# Tuning an antibody against a charged helical surface

A protein surface that sets lysine and arginine beside aspartate and glutamate poses an awkward chemical problem. A binder has to accommodate both kinds of charge within a small space, and compensate each polar group it covers for the water it displaces. The site here was such a surface, formed by helices and their connecting loops on a putative transcriptional regulator from Paenibacillus.

Target sequence: MIKIKIAEMLGKHKMSRKDLAEATGIRQATVGLLYNEEIKRIEVEWLDKICKVFNCSLTDIIDYYPDDMITEESSYVLQNNKLEEQPHLKRIIRTNE

Starting antibody Fv: VH: QVQLVQSGAEVKKPGSSVKVSCKASGYTFTDHNLNWVRQAPGQGLEYLGIILPNFGLTNYNEKFKGRVTITADKSTSTAYMELSSLRSEDTAVYYCARSDNLDDDGDISIAVWGQGTMVTVSS VL: DVVMTQSPLSLPVTLGQPASISCRSSQSLLDDKGTSHLYWFQQRPGQSPRRLIYQASNRDSGVPDRFSGSGSGTDFTLKISRVEAEDVGVYYCMQDWQFPYTFGQGTKLEIK

Here is the predicted structure of the unmutated complex.
Amino acid sequence: MIKIKIAEMLGKHKMSRKDLAEATGIRQATVGLLYNEEIKRIEVEWLDKICKVFNCSLTDIIDYYPDDMITEESSYVLQNNKLEEQPHLKRIIRTNE
Amino acid sequence: QVQLVQSGAEVKKPGSSVKVSCKASGYTFTDHNLNWVRQAPGQGLEYLGIILPNFGLTNYNEKFKGRVTITADKSTSTAYMELSSLRSEDTAVYYCARSDNLDDDGDISIAVWGQGTMVTVSS
Amino acid sequence: DVVMTQSPLSLPVTLGQPASISCRSSQSLLDDKGTSHLYWFQQRPGQSPRRLIYQASNRDSGVPDRFSGSGSGTDFTLKISRVEAEDVGVYYCMQDWQFPYTFGQGTKLEIK
């Protein structure tokens, strides 16, 4: 699954969607689709401009998570401020968190 | 009490450069983006570009790319617009304009304008 | 670039009468929340522009309620319900939905 990470990068940099559009010249409608993770087509030029603004790598703004990571078979729970593995539980990866 | 005070009028020759200053007061300088807009005599408004002082970023109207440079000095709360290779068509009043927050959702828009700086380009 | 087209470009009005200024954009200014990113500015003779209306229909602080904005998407209107002498000047629409930001040509309002 492809994860678009524009919303978290904007939060990390305390930057608004309009700030990103102003800095990159990308249309605000497009930045909105990136932010909402509703975009279906991405121009390479946009990725270049956004990485330059954030001074980051491509995987900081768009990444791939194999489907087998979503259906993992173990999980961890927090006990006494430590992670405790629960091997009888499946790992669940939440892509929207 | 928010004020943008611009440098005085200038008379320049073709081929030279001009640097207009915009001193901001009454707010935290890095909290707001600053825009530059010009108006030729008897004409409409034309957008030049923007500086985002909090991020150290700029963008320019492609029409002026290569001739316009926008900078800021955070220590003096002052932005600058420099236009090079001046032509008679560059004769205009140059404004700086601050973007203000419109709502709690982070939308912003040009609101506060400086008094303008007349730049006259003639032989 | 988004082209902003105003009409009329010259608007002589009798004191106390209504005035209406049209602005049309070459592309929709409507966002995903239903907000149109269209703004109205007033420039009195010899002065800097002053924002009157933001997001198509919201009056700025201190703007008299005889000014109202309407429209959505591509077609917008600024109305003055009763023109006063202080309303003389040039009115500009502006879009900030797509960089670079662009203005209409201006409408010069005069008292006849």

Antibody residues carry the prefix H: for the heavy chain or L: for the light chain, and are numbered sequentially along each chain. Residues without a prefix belong to the target. All structures and outcomes were predicted by computation, and none was checked by experiment.

In the starting model, the heavy chain lay over K18, D19 and E22, while the light chain shared K18 and E22 and extended to R27, Q28 and N36. Each mutant was built on and compared with the parent sequence, meaning the best design up to that point.

Mutant 1. I to Q at position H:108, in CDR-H3, was predicted to improve binding. Glutamine kept the backbone hydrogen bond to K18 but gave up isoleucine's packing against it. Next door, H:D107 traded its salt bridge with K18 for packing on that residue and a hydrogen bond to S16. A polar side chain may have suited these charged surroundings better than a hydrocarbon. This mutant became the parent sequence.

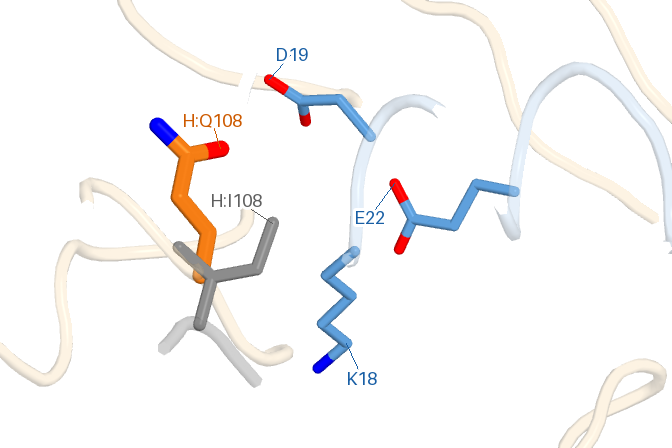
I to Q at position H:108, with the old side chain in gray, the new one in orange, and target residues K18, D19 and E22 in blue. Throughout, dashed lines are the polar contacts of just the one model drawn; a bond that most other predictions lack is treated as absent in the text.

Mutant 2. L to Y at position H:52, in CDR-H2, together with D to S at position H:107, was predicted to impair binding severely. Tyrosine still rested against D19 and added a hydrogen bond to E22, but H:N33 lost its own bond to E22 and H:I50 its packing there. Serine stayed against K18 without aspartate's hydrogen bonds to S16 and the K18 backbone. Either mutation could have been responsible.

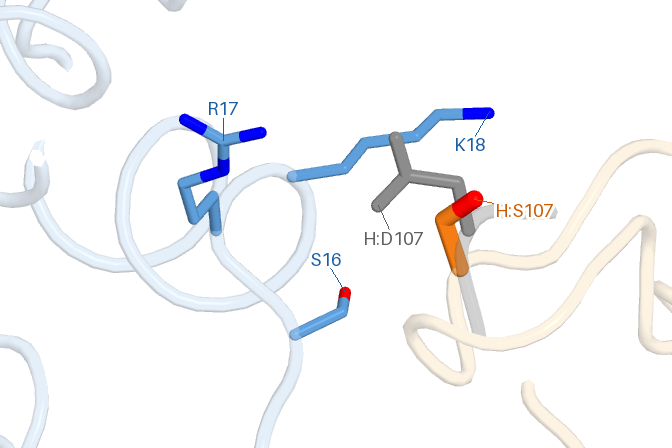
D to S at position H:107, with target residues S16, R17 and K18.

Mutant 3. W to N at position L:97 and F to M at position L:99, both in CDR-L3, were favored by the calculation. Asparagine kept packing and backbone hydrogen bonding with Q28, but let go of A29. Methionine reached G25, whereas phenylalanine had found no lasting partner. Elsewhere, H:D107 recovered its salt bridge with K18 and H:F55 gained contact with K14. Slimmer side chains may have let the loop settle better, though their separate contributions were unknown. Both were carried forward.

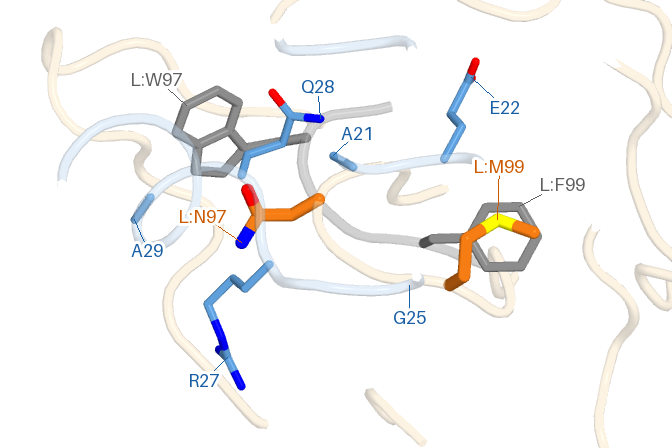
W to N at position L:97 and F to M at position L:99, with target residues including E22, G25, Q28 and A29.

Mutant 4. Combining L to K at position H:57, in CDR-H2, with D to E at position H:107 was computed to be unfavorable. Lysine exchanged leucine's contact with A23 for packing on V53 and hydrogen bonds to the backbones of K52 and V53. Glutamate lay against K18 but lost the salt bridge, a reminder that conserving a charge need not conserve its geometry.

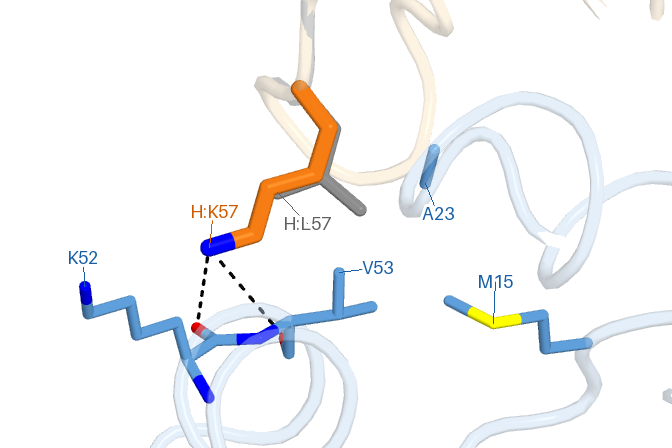
L to K at position H:57, with target residues M15, A23, K52 and V53.

Mutant 5. Q to H at position H:108 was predicted to boost binding. The backbone hydrogen bond to K18 remained, and histidine also packed against K18 and E22 and hydrogen-bonded to E22. Its compact polar ring probably supplied both a surface for those side chains to rest on and a donor for the carboxylate. Histidine entered the parent sequence.

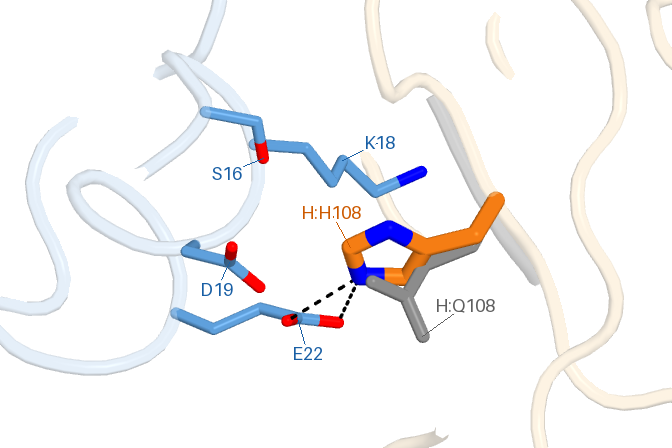
Q to H at position H:108, with target residues S16, K18, D19 and E22.

Mutant 6. F to V at position H:55, in CDR-H2, plus Y to W at position L:101, in CDR-L3, was strongly disfavored by the calculation. Phenylalanine had spanned K14, M15 and D19, while valine reached only M15. Tryptophan lay against E22 without tyrosine's hydrogen bond. The H:D107 salt bridge and the hydrogen bonds from H:H108 also disappeared, suggesting that the disturbance spread into CDR-H3.

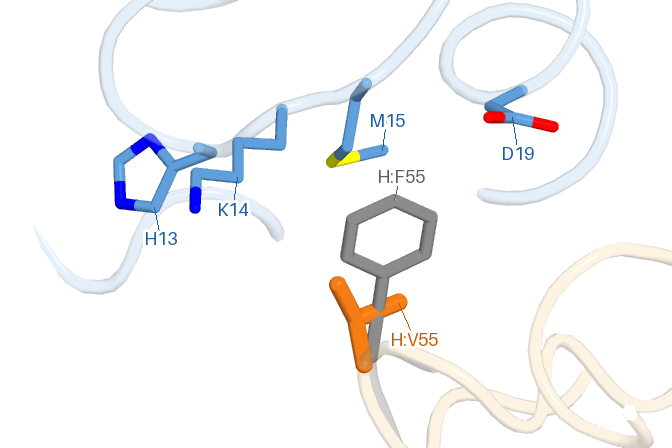
F to V at position H:55, with target residues H13, K14, M15 and D19.

Mutant 7. H to G at position H:108 was predicted to diminish binding. Glycine preserved the backbone hydrogen bond to K18, but the ring's packing and its bond to E22 were gone, as was the neighboring H:D107 salt bridge. The side chain thus appeared to contribute something that the backbone alone could not.

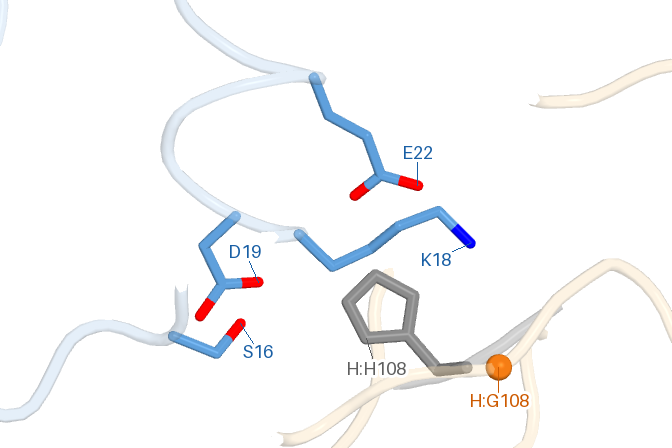
H to G at position H:108, with target residues S16, K18, D19 and E22.

Mutant 8. H to Y at position H:108 was computed to be unfavorable. Tyrosine reproduced histidine's contacts and added packing and hydrogen bonds with D19, while L:D31 and L:N97 lost their packing against Q28. The local contacts did not explain the result. Possibly the larger ring was accommodated at the expense of the light chain's fit.

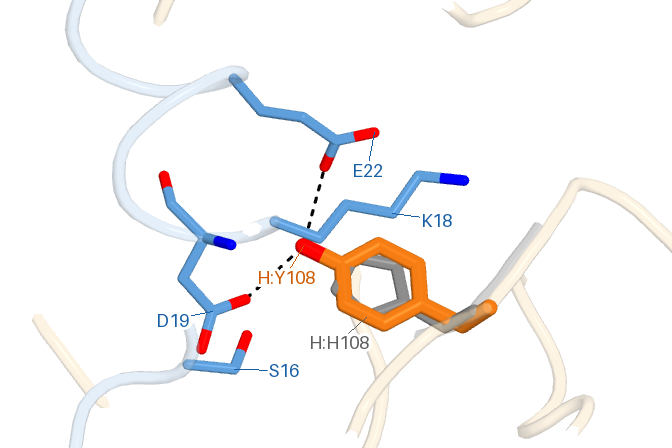
H to Y at position H:108, with target residues S16, K18, D19 and E22.

Mutant 9. Pairing H to Y at position H:108 with K to G at position L:33, in CDR-L1, was predicted to impair binding. Tyrosine again engaged D19, and the same light-chain packing against Q28 was lost. Glycine removed a positive charge that had sat near R17 and made no stable contact itself. Relieving that apparent repulsion was not enough to offset the tyrosine.

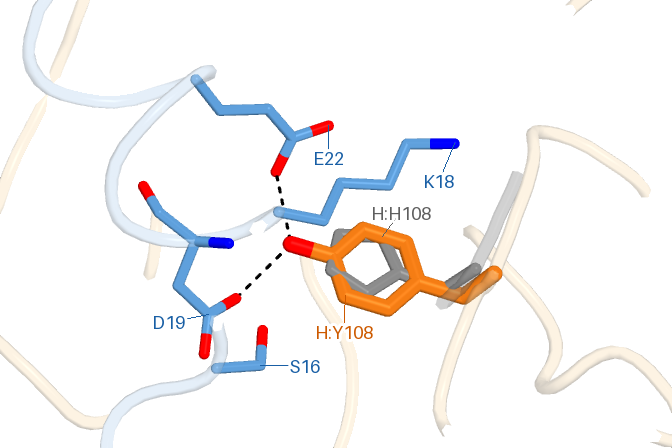
H to Y at position H:108 in the double mutant, with target residues S16, K18, D19 and E22.

Mutant 10. Y to Q at position L:101 left predicted binding essentially unchanged. Tyrosine had packed against E22 and hydrogen-bonded to it, whereas glutamine only grazed it. New hydrogen bonds from H:N59 to the A23 backbone and from L:H37 to Q28 may have compensated. The parent sequence kept tyrosine.

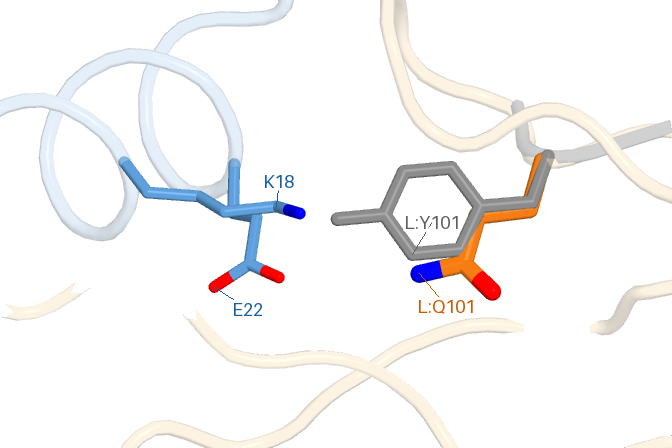
Y to Q at position L:101, with target residues K18 and E22.

Mutant 11. D to I at position L:32, in CDR-L1, was computed to be roughly neutral. Aspartate had formed a salt bridge with R17 and a hydrogen bond to N36 while touching G32. Isoleucine instead lay against A29, G32 and L33 on the target. Nonpolar packing apparently stood in for the polar interactions, and the mutation was not adopted.

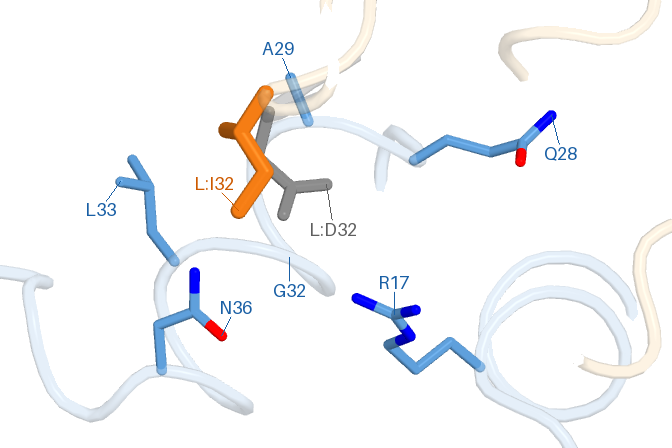
D to I at position L:32, with target residues including R17, A29, G32, L33 and N36.

Mutant 12. I to K at position H:50, in CDR-H2, was predicted to diminish binding sharply. Lysine replaced packing against E22 with salt bridges to D19 and E22, but the antibody shifted on the target. H:N33 lost its hydrogen bond to E22, and H:F55 moved from K14 and D19 to H13 and F54. The new charge pairs seemingly could not repay the cost of this rearrangement and of stripping water from lysine.

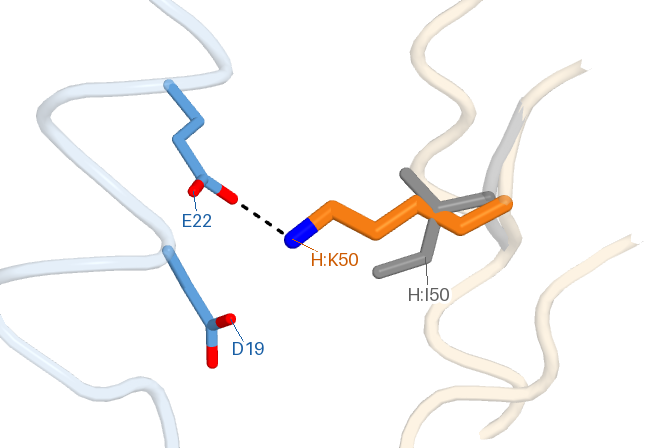
I to K at position H:50, with the old binder laid onto the new pose and target residues D19 and E22 shown.

Mutant 13. With Y to K at position L:101, predicted binding stayed about the same. A salt bridge to E22 replaced tyrosine's hydrogen bond and packing. L:H37 and L:Y39 gained hydrogen bonds to K18, while H:H108 stopped packing against E22. These exchanges appeared to balance, and the parent sequence was retained.

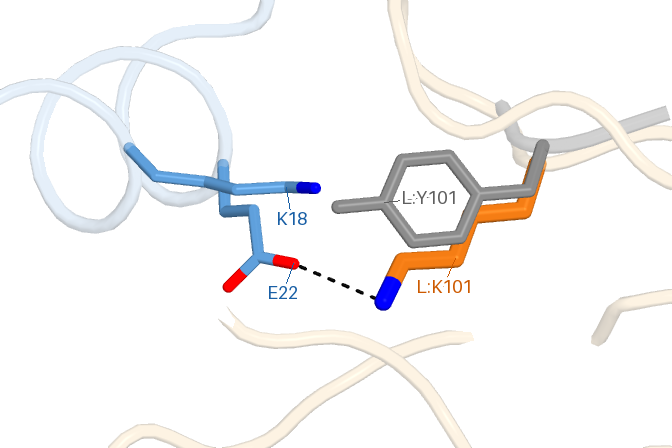
Y to K at position L:101, with target residues K18 and E22.

Mutant 14. F to R at position H:55 and N to R at position L:97 were jointly disfavored by the calculation. H:R55 hydrogen-bonded to H13 and the V53 backbone instead of covering K14, M15 and D19. L:R97 kept a backbone bond to Q28 and exchanged packing for further hydrogen bonding. The lost packing may have been worth more than the added bonds, although neither mutation was examined alone.

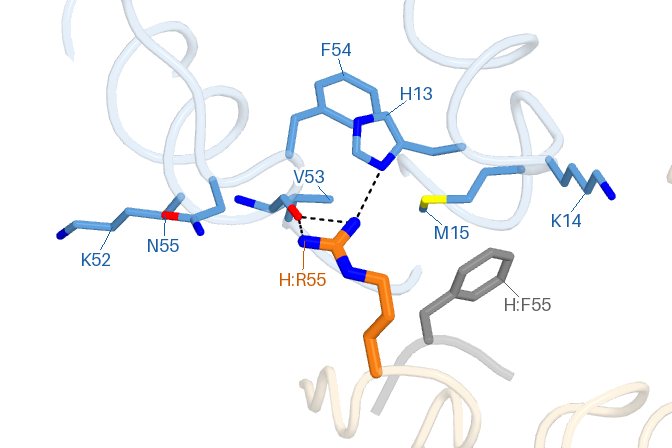
F to R at position H:55, with target residues including H13, K14, M15 and V53.

Mutant 15. N to K at position H:33, in CDR-H1, with G to N at position H:106, in CDR-H3, was predicted to impair binding. Lysine turned the hydrogen bonds to D19 and E22 into salt bridges. H:N106 lacked glycine's backbone bond to S16, and K18 lost its salt bridge to H:D107 and its contacts with H:H108. Crowding by lysine or the loss of glycine's flexibility could have reshaped CDR-H3, at a cost that a new salt bridge from H:D104 to R17 did not cover.

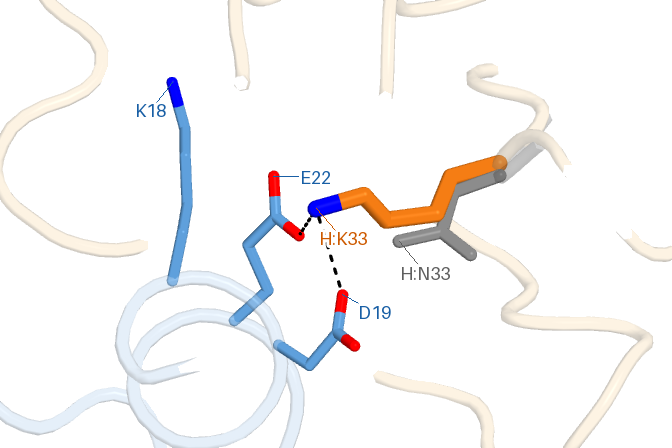
N to K at position H:33, with target residues K18, D19 and E22.

Mutant 16. L to W at position L:30, in CDR-L1, was neither favored nor disfavored by the calculation. Both side chains merely brushed A29, so the added bulk presumably had little to act on. Leucine stayed.

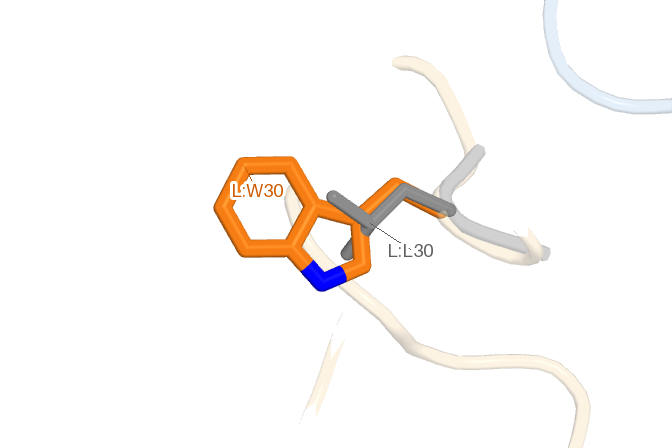
L to W at position L:30, with no target residue near enough to be drawn.

Mutant 17. D to P at position L:31 and Y to R at position L:39, both in CDR-L1, were computed to be unfavorable. Aspartate had packed against Q28, while proline only skimmed Q28 and A29. Arginine put a positive charge near K18, which tyrosine had scarcely touched, and L:D32 lost its salt bridge with R17. Charge repulsion, a constrained backbone or both may have been responsible.

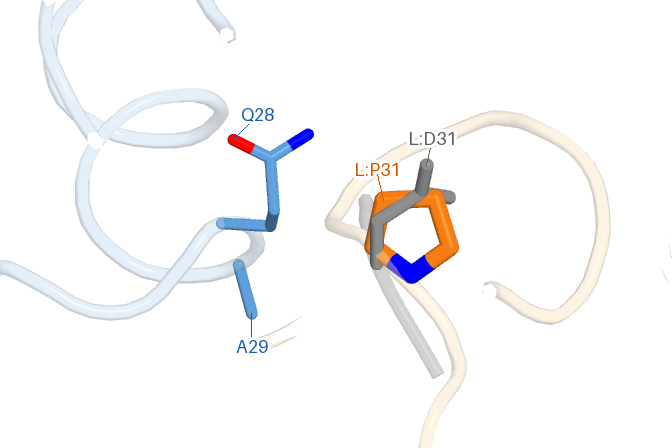
D to P at position L:31, with target residues Q28 and A29.

The best design overall was mutant 5, which had a confidently modelled interface and was strongly favored over the start by the calculation. Its net mutations were I to H at position H:108, W to N at position L:97 and F to M at position L:99.

Final sequence: VH: QVQLVQSGAEVKKPGSSVKVSCKASGYTFTDHNLNWVRQAPGQGLEYLGIILPNFGLTNYNEKFKGRVTITADKSTSTAYMELSSLRSEDTAVYYCARSDNLDDDGDHSIAVWGQGTMVTVSS VL: DVVMTQSPLSLPVTLGQPASISCRSSQSLLDDKGTSHLYWFQQRPGQSPRRLIYQASNRDSGVPDRFSGSGSGTDFTLKISRVEAEDVGVYYCMQDNQMPYTFGQGTKLEIK

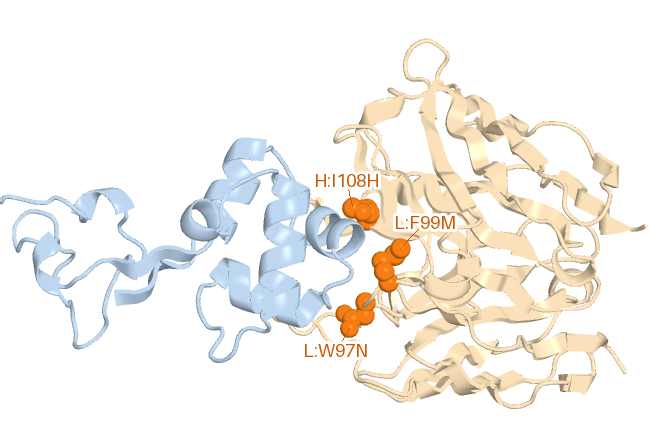
The final complex, with the target in pale blue, the binder in pale orange, and side chains that differ from the start as orange spheres.

The predictions favored a binder that surrounded K18, D19 and E22 with well-fitted polar groups and close packing. Histidine was the preferred residue at H:108, ahead of isoleucine, glutamine, glycine and tyrosine. Aspartates at H:107 and L:96 paired with K18, and neutral H:N33 hydrogen-bonded to D19 and E22. Around them, hydrophobic H:I50 and L:M99 rested against E22, H:L52 against D19, and aromatic H:F55 across K14, M15 and D19. The light chain held Q28 through L:D31, L:H37 and L:N97, with asparagine and methionine preferred as a pair over aromatics at L:97 and L:99. Positions L:30, L:32 and L:101 tolerated the alternatives tried.

The predictions argued against lysine at H:50 and against removing or enlarging the ring at H:108. Less certainly, since the mutations came in pairs, they discouraged replacing H:F55 or H:D107, or placing a positive charge beside K18. On this surface, an added salt bridge or hydrogen bond was no guarantee of better predicted binding, especially when existing contacts were lost in exchange.